User: How does this minibinder sit on its target, a bacterial Rieske domain-containing protein?

Target: MKPYKVCKVEDLKSGERKLLTIEGRNIGLFNVKGKYTAIKNSCPHQGAPLCEGRVEGMTVVKKNRELEYIRDGEILRCPWHGWEFDLLNGNSIFNPLKCRTKAYKVTIEKDPVETYPVTIENEYIFVHI

Starting design: NEEEKLREKYQKSFPHYAIVRLTYEYAYSKGPEYAKNPKILDEIEKKAKEFVKKKIKEIDLEEIYNFEDAEKIFEELKKEFFKLLN

A model of the two together, with the target as the first chain:
């Protein structure tokens, strides 16, 4: 793998992203609450521009039947089909078109999106390909 | 017991999953080009959030455990949601 200098740490604030092309690869670099993640800008399903998607959290239910919004800024949603990925590790969270539930069994699409190592040196962010 | 952990996660996250499923299933019922329009998706999702918020107060989510097919619960929500938007 080879490091590519992208920008200074101060130029990518929490909740921001940079869309990059490095050696012909479309990549989204995200700052997620101080953690830097580089993700392939192509949804595994049909190649949608994944890193142009919305970044939000999840609405869950508490034991008292009240709703709670959690993980804000951590979930990347594909703009075409709504397939959601954990922005911190690239793992699939939920694919709404392929989720099935039957008789207490849940099937969730598990294929992750490709991620790239990110390092910081001398206050610069590097993506390794 | 991975099945039990997955089931509990699904139950807790059911409102989120329902919102996203209703949004995209409705959008695609109108056509793929509608489903790729971010403004249309935002409008549908806003309505799905309001709808699910109201409906979840009427449903004890532990009842999903007691049904043979949790898809029946979702399909009833989907019918009502589609009626609301159509």
């Amino acid at each position: 793998m080879k490091p590519y200098k992208v920008c200074k740490v101060e130029d990518l604030k929490s909740g921001e992203r940079k869309l990059l092309t490095i050696e012909g690869r479309n990549i989204g670099l995200f700052n997620v609450k101080g953690k830097y993640t580089a993700i392939k800008n192509s949804c595994p399903h049909q190649g949608a521009p994944l890193c142009e998607g919305r970044v939000e959290g999840m609405t869950v239910v508490k034991k008292n039947r009240e709703l709670e919004y959690i993980r804000d800024g951590e979930i990347l949603r594909c703009p075409w089909h709504g397939w959601e990925f954990d922005l911190l590790n690239g793992n699939s969270i939920f694919n709404p078109l392929k989720c099935r539930t039957k008789a207490y069994k849940v099937t969730i699409e598990k294929d992750p999106v490709e991620t790239y190592p990110v390092t910081i040196e001398n206050e610069y962010i590097f993506v390794h390909i | 017991n991975e099945e039990e952990k997955l089931r509990e996660k699904y139950q807790k996250s059911f409102p989120h999953y329902a919102i996203v499923r209703l949004t995209y299933e409705y959008a695609y019922s109108k056509g793929p080009e509608y489903a790729k329009n971010p403004k249309i998706l935002d409008e549908i999702e806003k309505k799905a959030k309001e709808f699910v918020k109201k409906k979840i107060k009427e449903i004890d989510l532990e009842e999903i455990y007691n049904f043979e097919d949790a898809e029946k619960i979702f399909e009833e929500l989907k019918k009502e949601f589609f009626k609301l938007l159509n």

Model: The structures here are modelled, and every effect on binding is predicted from them rather than measured. Binder helix 1 supplies most of the interface. Its K12 and H16 form backbone hydrogen bonds with target V61 and T59, its Y17, V20 and R21 gather around target F94, and its Y24 and Y28 lie against target H81. Helix 3 adds salt bridges from D42 to target R54 and from E45 to target R54 and R77.

User: What does K36M/D69Q do?

Model: This candidate ranks about level with the start, which remains the working design. In helix 2, methionine reaches target W80 where lysine had no lasting partner, but the added contact brings no evident gain. Binder position 69 stays unengaged.

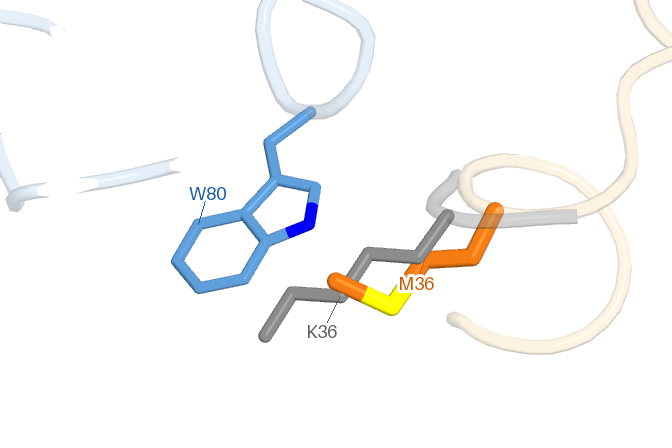
K36M beside target W80, with the old side chain gray, the new one orange and the target blue. Dashes in these pictures mark polar contacts in a single prediction; the text goes by what most predictions agree on, which may be fewer bonds.

User: And F67V?

Model: The rank is essentially unchanged. Either side chain at this helix 4 position only grazes target Y104, so there may be little to lose in this pose.

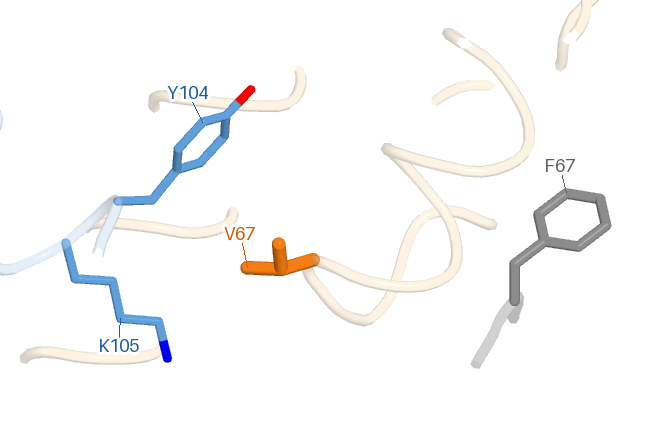
F67V near target Y104 and K105, with the old binder overlaid on the new pose.

User: What about Y24R/L61K?

Model: It ranks far lower. In the working design, Y24 rests against target R77, H81 and G82, and loop residue L61 against target V61. The candidate cannot be placed reliably, so its contacts are unknown. Putting positive charges at two packing positions, one beside an arginine, is a plausible cause.

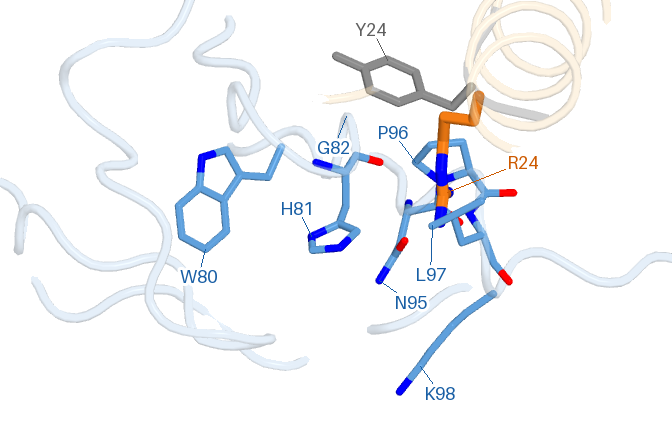
Y24R overlaid on the earlier pose, near target W80, H81, G82 and P96.

User: How does A35L/E68K fare?

Model: It ranks higher and becomes the working design. Local contacts do not explain why: binder L35 skims target W80, much as alanine did, and position 68 has no regular partner before or after. The binder shifts, bringing its L6 onto target L97 and its L61 and E62 to target R65, while its Y28 loses a hydrogen bond to target H81. Neither mutation can be credited alone.

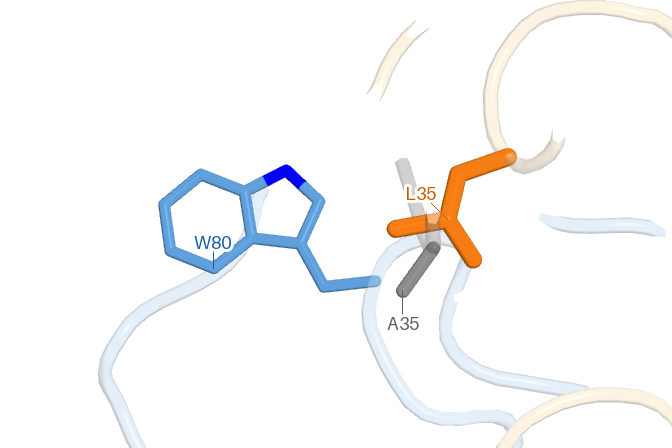
A35L beside target W80.

User: What happens with V20W/L61W?

Model: The pair is predicted to weaken binding. Binder V20 sits against target G82, whereas tryptophan meets target R77 and F94 and hydrogen-bonds to E84. Binder W61 keeps leucine's partners, but the pose moves, and binder I56 and E62 lose their polar links to target R65. The added bulk may displace the binder.

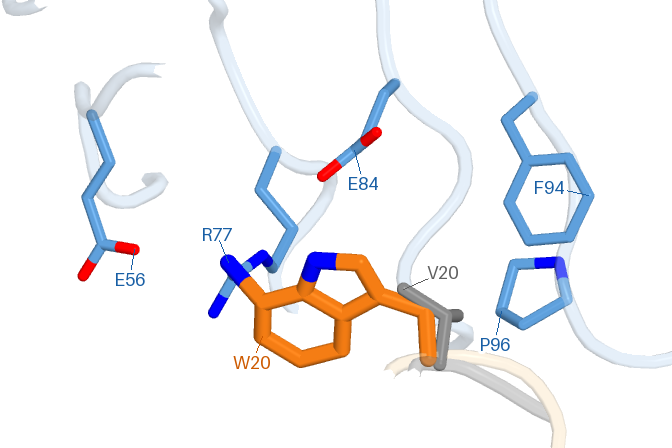
V20W among target R77, E84 and F94, with the old binder overlaid on the new pose.

User: And K9Y?

Model: This mutation is predicted to strengthen binding and joins the working design. Lysine on helix 1 only brushes target I93, while tyrosine lies against it and hydrogen-bonds to its backbone. A ring tipped with a hydroxyl seems well suited to a site offering both nonpolar surface and an accessible backbone.

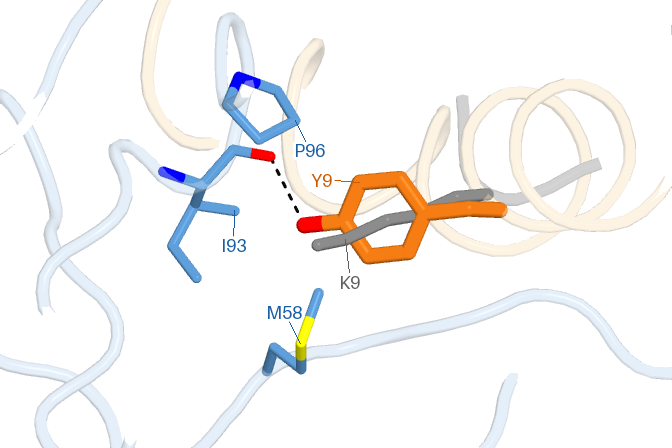
K9Y with target M58, I93 and P96.

User: What does V20I change?

Model: The rank hardly moves, so valine stays. Isoleucine keeps target G82 and E84 and trades R77 for F94, while binder Y9 loses its packing on target I93. One extra carbon appears to be tolerated.

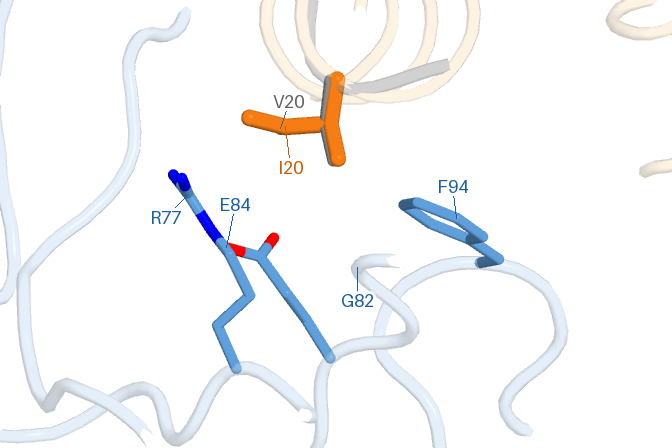
V20I among target R77, G82, E84 and F94.

User: How about Q11E/L35E?

Model: It roughly ties with the working design and is not kept. Binder position 11 still only grazes target V61, and E35 gives up leucine's faint touch on target W80. Both positions look peripheral, and gains and losses elsewhere may cancel.

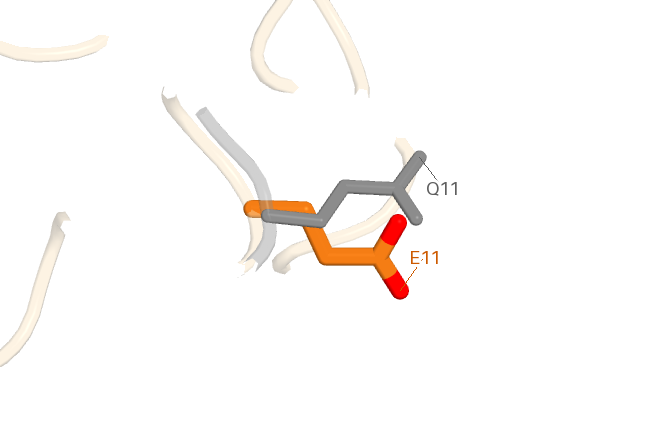
Q11E, with no target residue near enough to draw.

User: And Q11R/L61Y?

Model: This candidate ranks lower. Binder R11 stays at the margin of target V61, and Y61 meets target V61 and R65 as leucine does. However, binder I56 comes off target V61, and binder Y9 stops packing against target I93. The larger ring may crowd the loop, though its effect is not isolated.

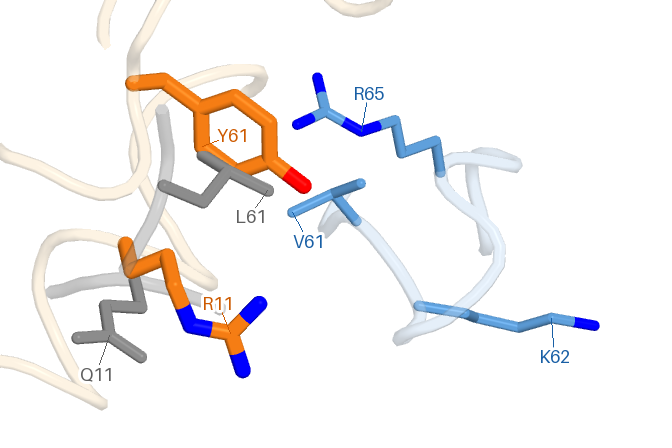
L61Y and Q11R with target V61, K62 and R65.

User: What comes of Y28L/Y65K?

Model: It ranks higher, and both mutations carry forward. Binder L28 retains tyrosine's contact with target H81, suggesting that a ring is unnecessary there, and binder loop position 65 has no stable contact either way. Elsewhere, binder Y10 moves from target P96 to hydrogen-bond with N95, and binder V20 gains target F94. These changes may outweigh losses such as the salt bridge from binder E62 to target R65.

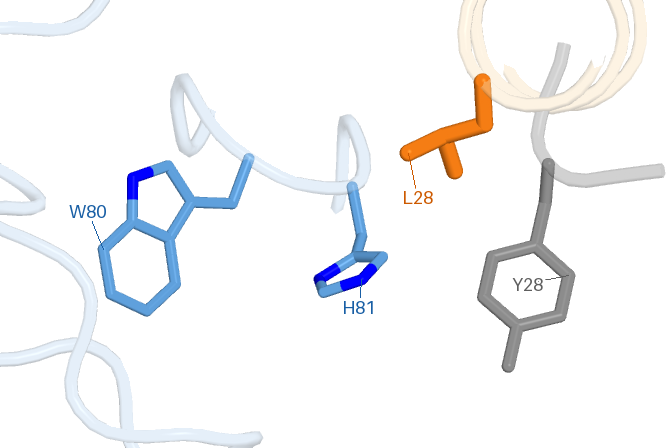
Y28L beside target W80 and H81.

User: What about E45L/F67R?

Model: Weaker binding is predicted. Leucine cannot keep binder E45's salt bridge to target R77, although it removes a like charge near target E56. Binder F67 by now lies against target F94 and N95, and arginine meets target C99 instead. The pose shifts and binder Y10 loses target N95, so several losses could contribute.

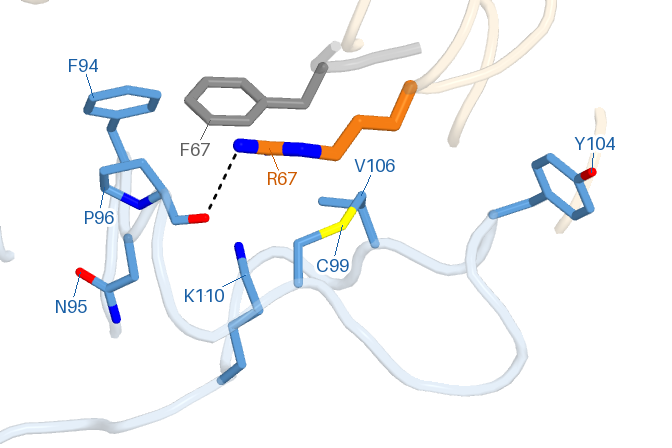
F67R near target F94, N95 and C99.

User: And Y17W/K57L?

Model: It ranks below the working design. Tryptophan covers target F94 as tyrosine does, and binder position 57 remains marginal to target R65. The cost may be indirect, since binder Y10, V20 and L28 lose their packing on target N95, G82 and H81, respectively.

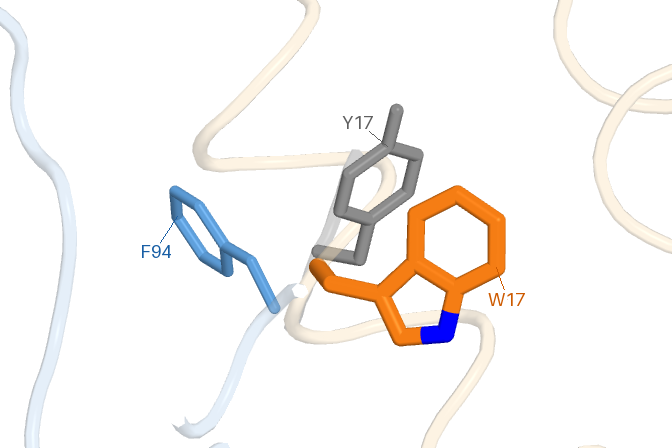
Y17W beside target F94.

User: How does L6R/L61V do?

Model: These mutations are predicted to weaken binding. Binder position 6 leaves target P96 for I108, and the shorter valine keeps target V61 but no longer reaches R65. As the binder shifts, its Y9 and Y10 lose their hydrogen bonds. One or both leucines may help hold it in place.

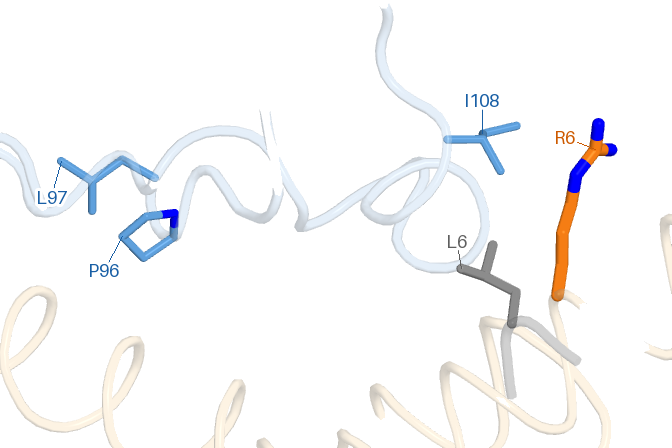
L6R with target P96, L97 and I108.

User: What about L6Y/V20Y?

Model: The pair ranks lower. Binder Y6 keeps target P96 and adds L97. Binder Y20 hydrogen-bonds to target R77 but gives up valine's contacts with target G82 and F94, and neighboring binder R21 also loses F94. As with tryptophan, a large ring at position 20 may fit poorly despite making a new hydrogen bond.

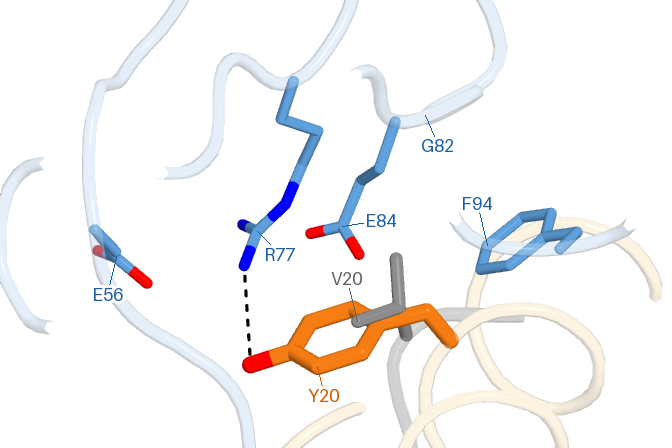
V20Y among target R77, G82 and F94.

User: And I56W/L61W?

Model: Predicted binding is much weaker. In helix 3, W56 keeps target V61, still hydrogen-bonds with R65 and adds L67, but binder W61 loses target V61. The pose changes, separating binder Y9 from target P96 and binder Y10 from target N95. Two tryptophans probably overfill this corner.

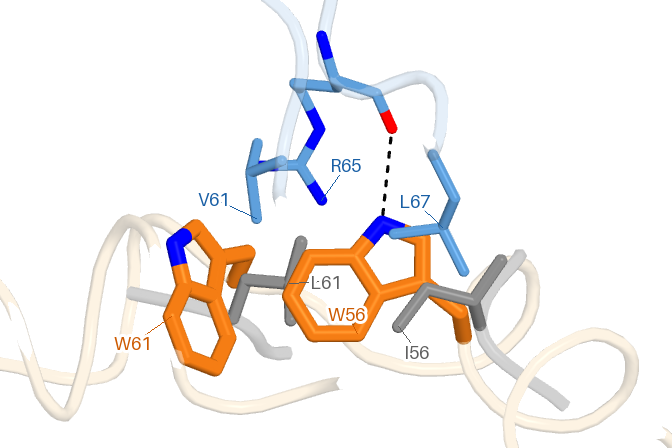
I56W and L61W around target V61, R65 and L67.

User: What does L41M/E45D do?

Model: It makes no appreciable difference to the rank, and the working design stands. Binder M41 loses leucine's slight touch on target R54, and the shorter D45 loses both the salt bridge to target R77 and the proximity to target E56. Lost attraction and relieved repulsion may balance, so the bridge alone is unlikely to explain E45L/F67R.

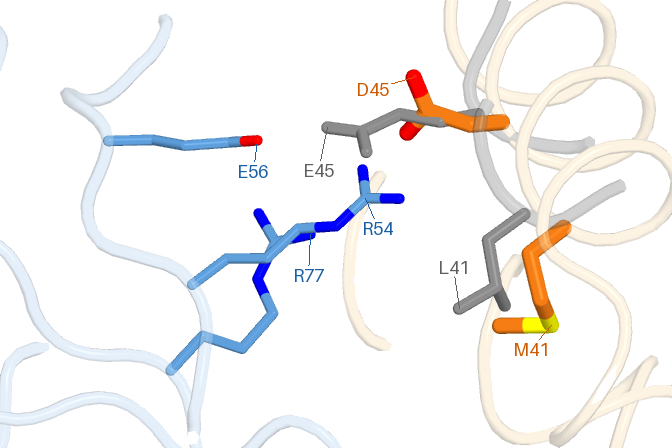
E45D and L41M near target R54, E56 and R77.

User: Which design is best overall, and what does this target want?

Model: The best carries K9Y/Y28L/A35L/Y65K/E68K and ranks far higher than the start, with a confidently predicted interface.

Final design: NEEEKLREYYQKSFPHYAIVRLTYEYALSKGPEYLKNPKILDEIEKKAKEFVKKKIKEIDLEEIKNFKDAEKIFEELKKEFFKLLN

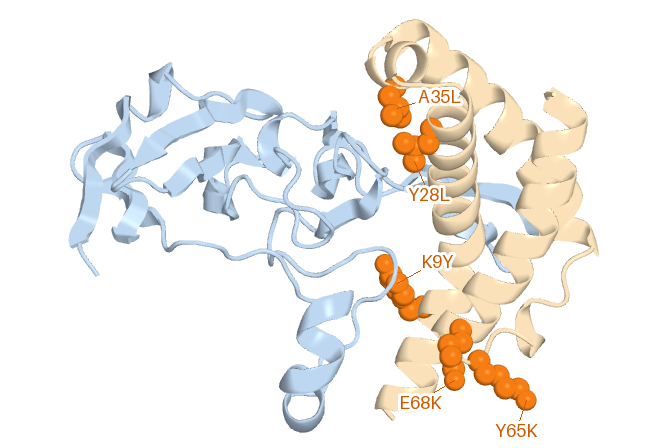
The final complex, with the target pale blue, the binder pale orange and the mutated side chains as orange spheres.

The predictions favor a helix 1 anchored by K12 and H16 along the target strand from T59 to V61, with Y17 on target F94 and Y24 against target R77, H81 and G82. They favor tyrosine at binder position 9, bonded to the backbone of target I93, which is the only gain traced to a single mutation. Binder Y10 adds a hydrogen bond to target N95.

Moderate nonpolar side chains suit the other packing sites: valine or isoleucine at binder position 20, leucine at 6, 28 and 61, and isoleucine at 56, with the last two holding target V61 and R65. The predictions disfavor candidates with large rings at binder position 20, 56 or 61, or with arginine replacing the packing residue at 6, 24 or 67, although all of that evidence comes from paired mutations.